The surface covered by this nanobody was mostly helical. One helix of the target, the bacterial FdxN element excision controlling factor protein, ran through the site and presented a mixture of polar, charged and aliphatic side chains. It was flanked by a second helix, bearing acidic residues, a lysine and a leucine, and by a short stretch of strand.

The target had this sequence: MIKNNKMEKLERYRTCIKQLLTDYASLSPSDGEAETELVFDTDRDHYQVVYTGWKNRKPMYGCVLHLDIKGEKIWIQHDGTEIGIADELVKLGVPKSDIVLAFHEPLIRWYTGFAVG

The series of variants began from this nanobody: DVQLVESGGGLVQAGGSLRLSCAASGFTFSNFSMYWGRQAPGKGREWVSGIRYFGGTTYYADSVKGRFTISRDNAKNTLYLQMNNLKPEDTALYYCARPIIGNLKSYYWGQGTQVTVSS

The two are predicted to dock like this:
Amino acid sequence: MIKNNKMEKLERYRTCIKQLLTDYASLSPSDGEAETELVFDTDRDHYQVVYTGWKNRKPMYGCVLHLDIKGEKIWIQHDGTEIGIADELVKLGVPKSDIVLAFHEPLIRWYTGFAVG
Amino acid sequence: DVQLVESGGGLVQAGGSLRLSCAASGFTFSNFSMYWGRQAPGKGREWVSGIRYFGGTTYYADSVKGRFTISRDNAKNTLYLQMNNLKPEDTALYYCARPIIGNLKSYYWGQGTQVTVSS
């Protein structure tokens, strides 16, 4: 059934996102001043890696990664990584047609080879 | 069941070399980044090295950089650690690790393999 294929795809994408974000956060050794946190909302399909803490007597907070599942596609709302998370999703088996580089203006997305929306 | 079985430890003189292996089973090895850690007598656990599941990117603690090389063979479900120019301070129980999805700083660990470096 089309419904069953859609649910299988969505669950696969959820697993890919959780695995990728966990893996990334696990490989980024702490310098002891900031913590990395996983914020996974599987009910609404919002997935983040954030950092918190203090450095040089200043509070530190920032989003490293923010991915959503919307309309059966993975939307990369923010990618603060050096490696580029979109290519990592492709290597885990997500087709480019199901990845939206949401941090780009819609017109620019046309020229990326990924999905427009 | 996730299983990680380390081997290749032993007694070696300072300046020598050893190659550790970690045989993995119970999961799709090629989908996971893998790590080596160690614990010296009376000390806490120390992260040693990591390797990404793809792309060949490797990471090293400052204390081993330039002397240790992590590698993997996905066809054999095996992780390796080549340790060169060993020093007495490298004496430790060495174990490999796999991340637990959704749970930072939590790992499946092997039982470890002992490396002893004599002066």

All structures here were predicted, and the binding outcomes were computed from them, not measured.

In the starting design, the nanobody's first binding loop, CDR1, lay along the central helix at target residues Gln19, Asp23 and Leu27. CDR2 spanned the two helices, and CDR3 reached from target Lys18 across to the strand around Leu38. Each mutant carried one mutation in the nanobody and was compared with the best design so far, from which it was made.

The Phe32Trp mutant, altered in CDR1, ranked better. Phenylalanine had only grazed target Gln19, whereas tryptophan rested against it, and nanobody Phe54 gained a contact with target Asp87. The broader indole ring probably gave the glutamine more surface to lie on. Trp32 was carried forward.

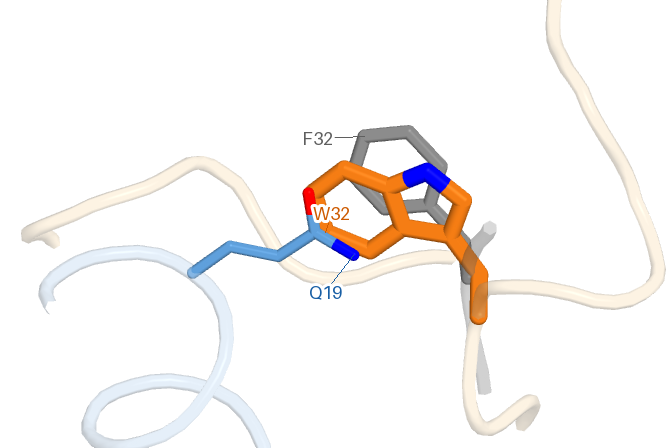
Phe32Trp is shown beside target Gln19, with the old side chain in gray, the new one in orange and the target in blue. Each close-up shows one of several predicted models, with close polar atoms joined by dashes; some don't hold up in repeat predictions, and the text doesn't count them.

Tyr35His, at the end of CDR1, was predicted to boost binding greatly. Tyrosine had hydrogen-bonded to the backbone of target Ser26 and Leu27. Histidine still lay against both residues and formed a hydrogen bond with Ser26, which now also met nanobody Pro99. A smaller polar ring may have let the helix settle closer. This mutant became the best design so far.

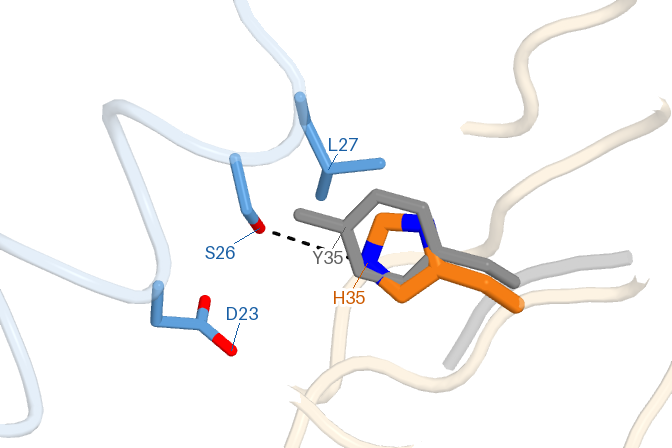
Tyr35His is shown with target Asp23, Ser26 and Leu27.

In CDR2, Arg52Lys ranked worse. Arginine had formed salt bridges with target Asp23 and Glu88, linking the two helices. Lysine kept only the contact with target Leu27, and nanobody Tyr53 lost its packing against those acids. Positive charge alone was evidently insufficient, perhaps because a compact ammonium group cannot span carboxylates as a broad guanidinium can.

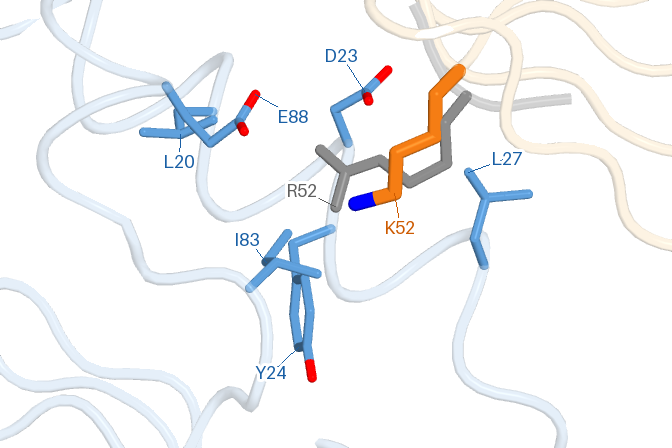
Arg52Lys is shown among target residues including Asp23, Leu27 and Glu88.

Arg52Trp was expected to give a much weaker binder. The indole touched target Leu20, Asp23, Tyr24, Leu27, Ile83 and Glu88 and hydrogen-bonded to the last of these, but the salt bridges were gone. Wider contact apparently could not repay the cost of covering acidic groups with a neutral ring. Arg52 stayed.

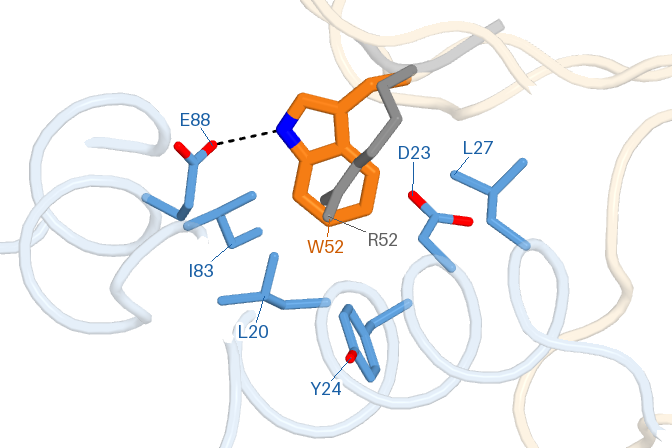
Arg52Trp is shown with target Leu20, Asp23, Tyr24, Leu27, Ile83 and Glu88.

Tyr59Phe, also in CDR2, left the ranking about the same. Either ring leaned on target Leu27, suggesting that the hydroxyl contributed little. A new contact between nanobody Arg52 and target Tyr24 brought no evident advantage, and tyrosine was retained.

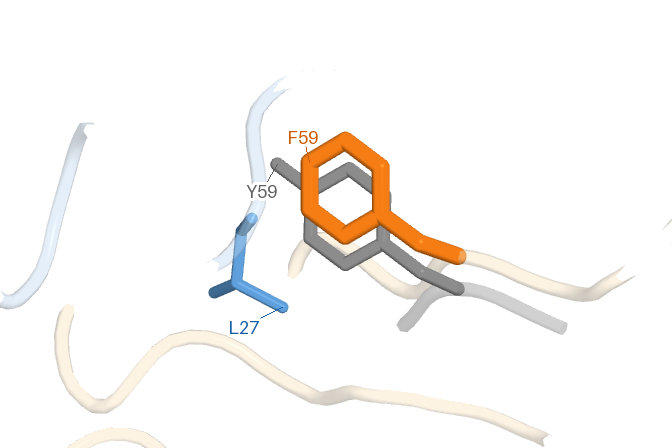
Tyr59Phe is shown next to target Leu27.

The CDR3 mutant Leu104Val ranked about level with the best design so far. The shorter side chain gave up target Ala25 and Ser26 on the helix, kept Thr36 and Leu38 on the strand, and added Glu37. Meanwhile, nanobody Lys105 met target Ser26 and hydrogen-bonded to the backbone of Ser28. Gains and losses seemed to cancel, and Leu104 remained.

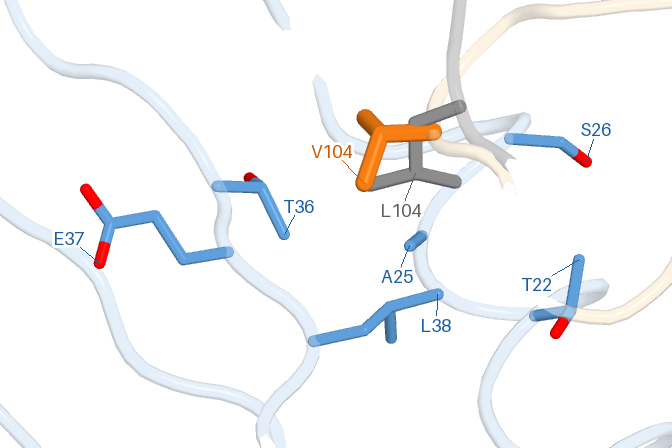
Leu104Val is shown with target residues including Ala25, Ser26, Thr36, Glu37 and Leu38.

Trp32Phe, which restored the original residue, ranked lower. Phenylalanine did contact target Gln19 this time, and nanobody Ser33 picked up target Leu27, so the contacts alone did not explain the decline. The reversal nevertheless showed that the preference for tryptophan persisted with His35 in place.

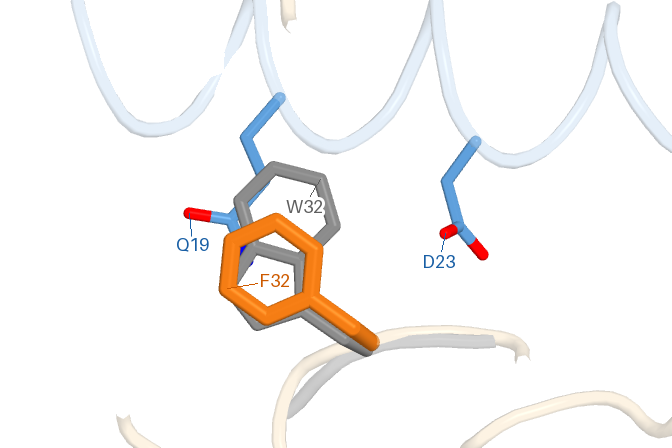
Trp32Phe is shown near target Gln19 and Asp23.

With Ile100Val in CDR3, predicted binding was essentially unchanged. Both side chains merely brushed target Thr22, so the deleted methyl group probably had little part in the interface. The mutation was not kept.

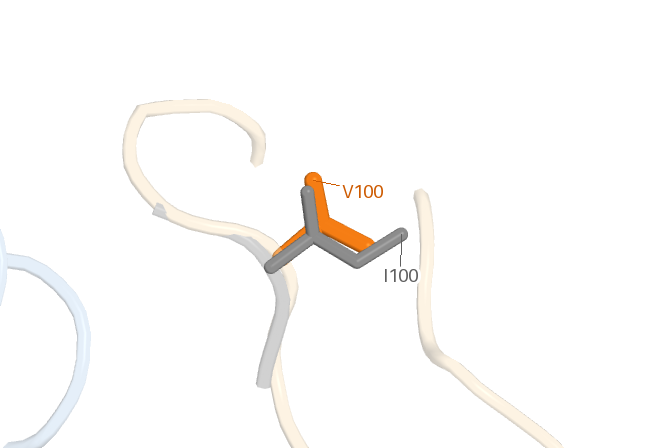
Ile100Val is shown alone, with no target residue near enough to be drawn.

Trp32Leu was predicted to diminish binding sharply. Leucine still reached target Gln19, but nanobody His35 lost its hydrogen bond to target Ser26, and nanobody Tyr53 no longer pressed against target Glu88. The order of tryptophan, phenylalanine and then leucine suggested that a large, flat ring here helped to seat the surrounding interface.

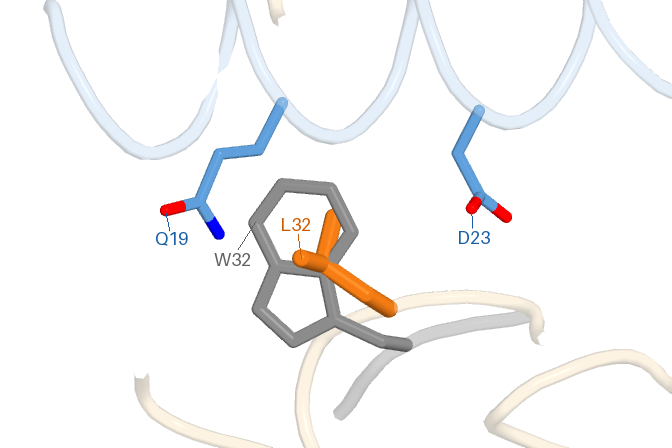
Trp32Leu is shown with target Gln19 and Asp23.

The Ile101Trp mutant ranked far worse. Isoleucine in this CDR3 position had nestled against target Lys18 and Gln19, whose side chains offer hydrocarbon stems beneath their polar tips. The mutant could not be placed reliably on the target, so its contacts were unknown, although excess bulk was a plausible cause.

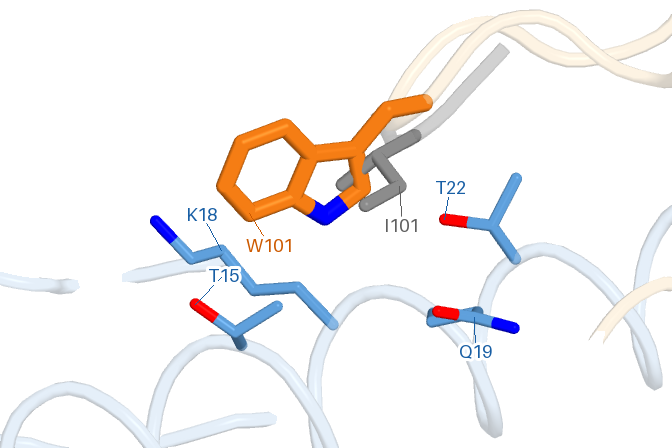
Ile101Trp is shown with target Thr15, Lys18, Gln19 and Thr22.

Nearby in CDR3, Pro99His was expected to make a weaker binder. Proline had rested on target Ser26, while histidine touched Thr22 and Asp23 and hydrogen-bonded to the latter. Nanobody Arg52 lost its salt bridges and engaged target Tyr24, and nanobody Phe54 exchanged target Lys91 for Ile83. Histidine may have competed for Asp23, gaining a hydrogen bond at the expense of a more valuable charge network.

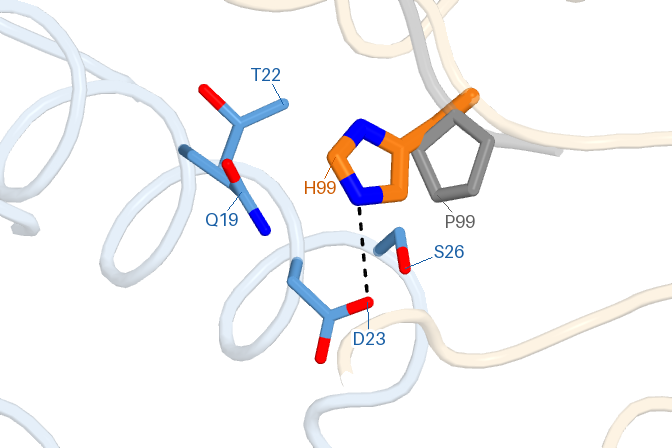
Pro99His is shown beside target Gln19, Thr22, Asp23 and Ser26.

Ile101His ranked much lower. No trustworthy model of the complex emerged to show what became of the packing against target Lys18 and Gln19. Since histidine is considerably smaller than tryptophan, bulk alone seemed unlikely to account for both results, and a flat or polar ring might simply have been a poor match.

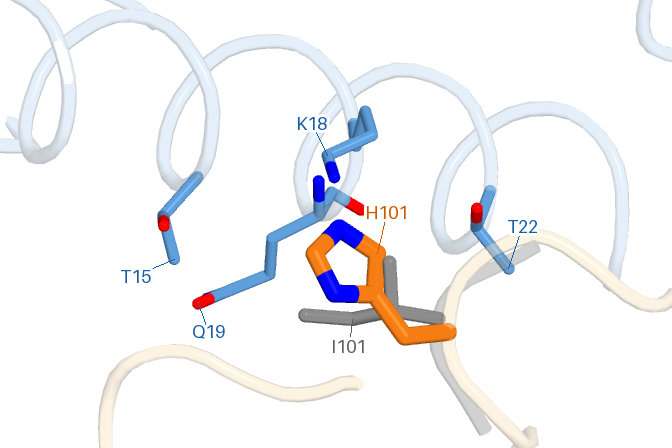
Ile101His is shown near target Thr15, Lys18, Gln19 and Thr22.

A large loss of binding was predicted for Gly50Phe in CDR2. Glycine had scarcely reached target Leu27, and the added ring made fuller contact with it. However, nanobody His35 lost its packing and hydrogen bond with target Ser26, and the backbone hydrogen bond from nanobody Ser33 to target Asp23 disappeared. Despite a new hydrogen bond between nanobody Trp32 and target Gln19, the ring appeared to act as a wedge.

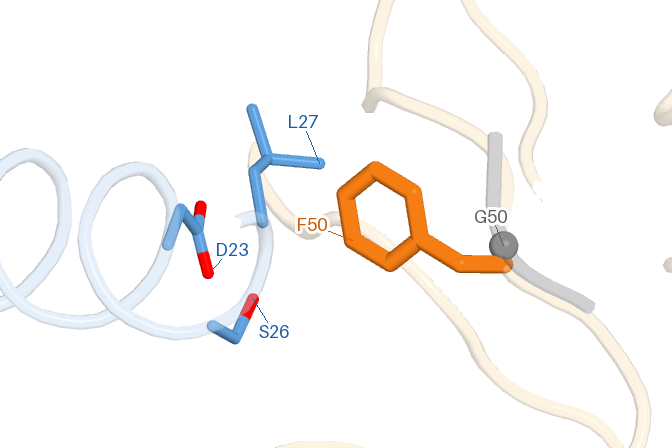
Gly50Phe is shown with target Asp23, Ser26 and Leu27.

Gly102Val in CDR3 ranked far worse. The glycine backbone had hydrogen-bonded to target Thr22, but the mutant's placement was too uncertain to interpret. Such a close approach by the main chain may have left no room for a branched side chain, or the loop may have needed a conformation that valine disfavors.

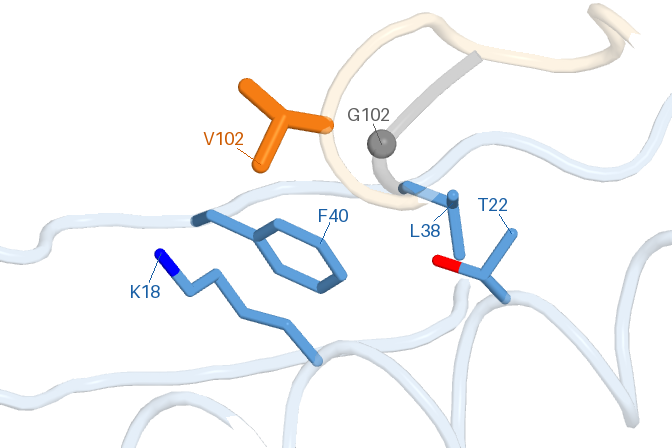
Gly102Val is shown among target Lys18, Thr22, Leu38 and Phe40.

The Ile101Leu mutant was expected to be a much weaker binder. Leucine met target Lys18 and Gln19 just as isoleucine had, and the contacts offered no explanation for the drop. Isoleucine branches at the beta carbon, unlike leucine, histidine or tryptophan, so its particular shape or its restraint of the loop may have mattered. Ile101 was kept.

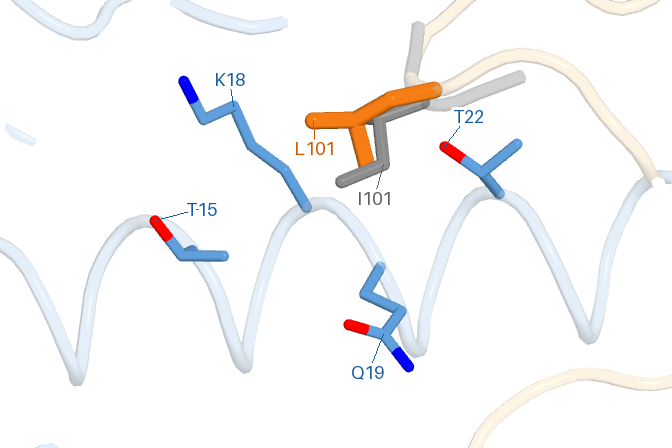
Ile101Leu is shown beside target Thr15, Lys18, Gln19 and Thr22.

Tyr53Arg in CDR2 made little difference to the ranking. Tyrosine had lain against target Leu20, Asp23, Glu88 and Leu92, with a hydrogen bond to Glu88. The new arginine kept Leu92 and formed a salt bridge with Glu88, while nanobody Arg52 lost its own bridges and bonded to the backbone of target Tyr24. The new ion pair, with added CDR1 packing, may have offset those losses. The mutation was not adopted.

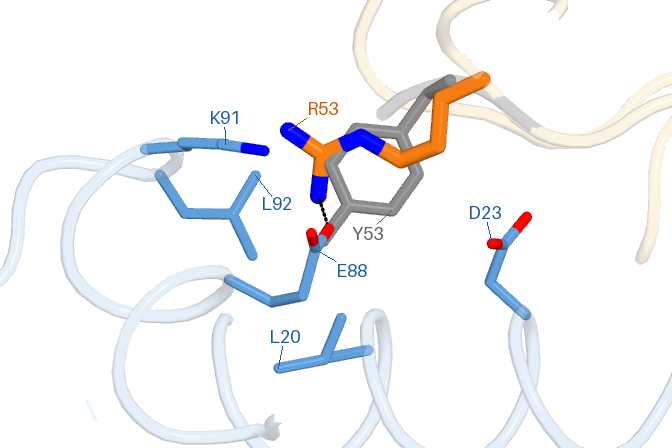
Tyr53Arg is shown with target Leu20, Asp23, Glu88, Lys91 and Leu92.

Tyr53Phe ranked higher. Removing the hydroxyl sacrificed the hydrogen bond to target Glu88, but the ring kept its packing partners and added target Lys91, while the salt bridges of nanobody Arg52 survived. A plain phenyl ring probably fitted more easily among the leucines and the lysine stem, with no hydroxyl to strip of water. Phe53 was carried forward.

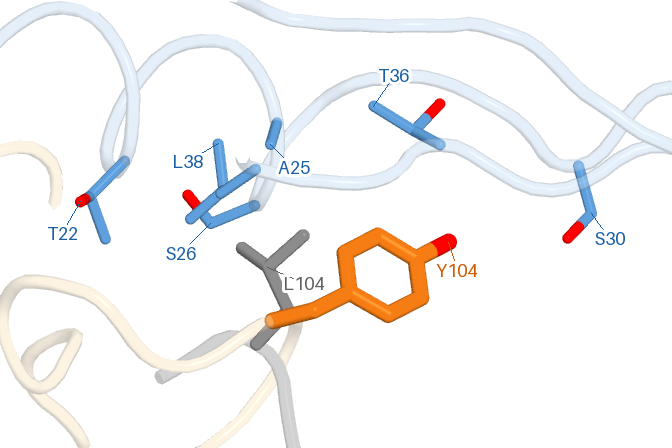

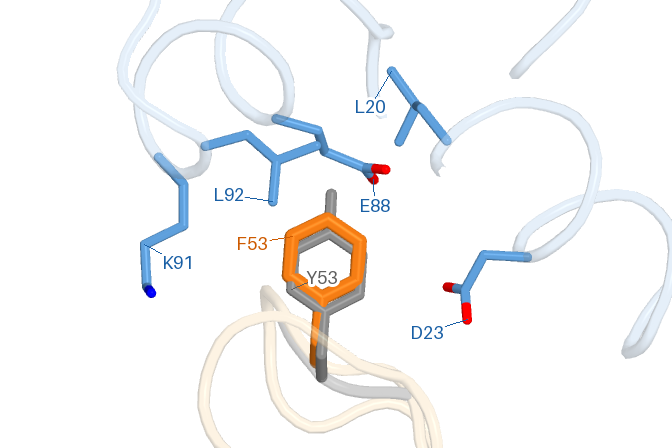

Tyr53Phe is shown among target Leu20, Asp23, Glu88, Lys91 and Leu92.

One comparison preceded that mutation and was made while Tyr53 was still in place: Leu104Tyr in CDR3 ranked worse and was not kept. Leucine had touched target Ala25, Ser26, Thr36 and Leu38, whereas tyrosine retained only Ala25 and Thr36. Valine had preserved the Leu38 contact, so this junction of helix and strand seemed to suit a compact aliphatic group.

The best design overall combined Phe32Trp, Tyr35His and Tyr53Phe. It ranked far better than the start, and its interface was modelled with confidence.

Its sequence was: DVQLVESGGGLVQAGGSLRLSCAASGFTFSNWSMHWGRQAPGKGREWVSGIRFFGGTTYYADSVKGRFTISRDNAKNTLYLQMNNLKPEDTALYYCARPIIGNLKSYYWGQGTQVTVSS

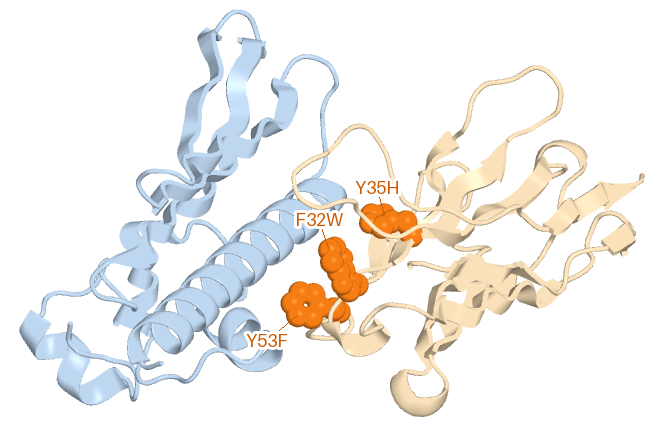
The final complex is shown with the target in pale blue, the nanobody in pale orange and the side chains that differ from the start as orange spheres.

The predictions favored a binder that followed the central helix closely and tied it to its neighbors. In CDR1, this meant a broad aromatic ring at position 32 against target Gln19 and a small polar ring at 35 bonded to target Ser26. In CDR2, they favored arginine at 52 between target Asp23 and Glu88, beside a nonpolar aromatic ring at 53 reaching target Leu20, Lys91 and Leu92. In CDR3, they favored isoleucine specifically at 101, glycine at 102 against target Thr22, and leucine or valine at 104 toward the strand. Nanobody positions 59 and 100 tolerated conservative changes.

The predictions disfavored bulk in place of the nanobody's Gly50 or Gly102, rings at 101 or 104, and a competitor for target Asp23 at 99. Added contact was generally a poor trade when it displaced existing hydrogen bonds or left the target's acidic pair without a positive partner.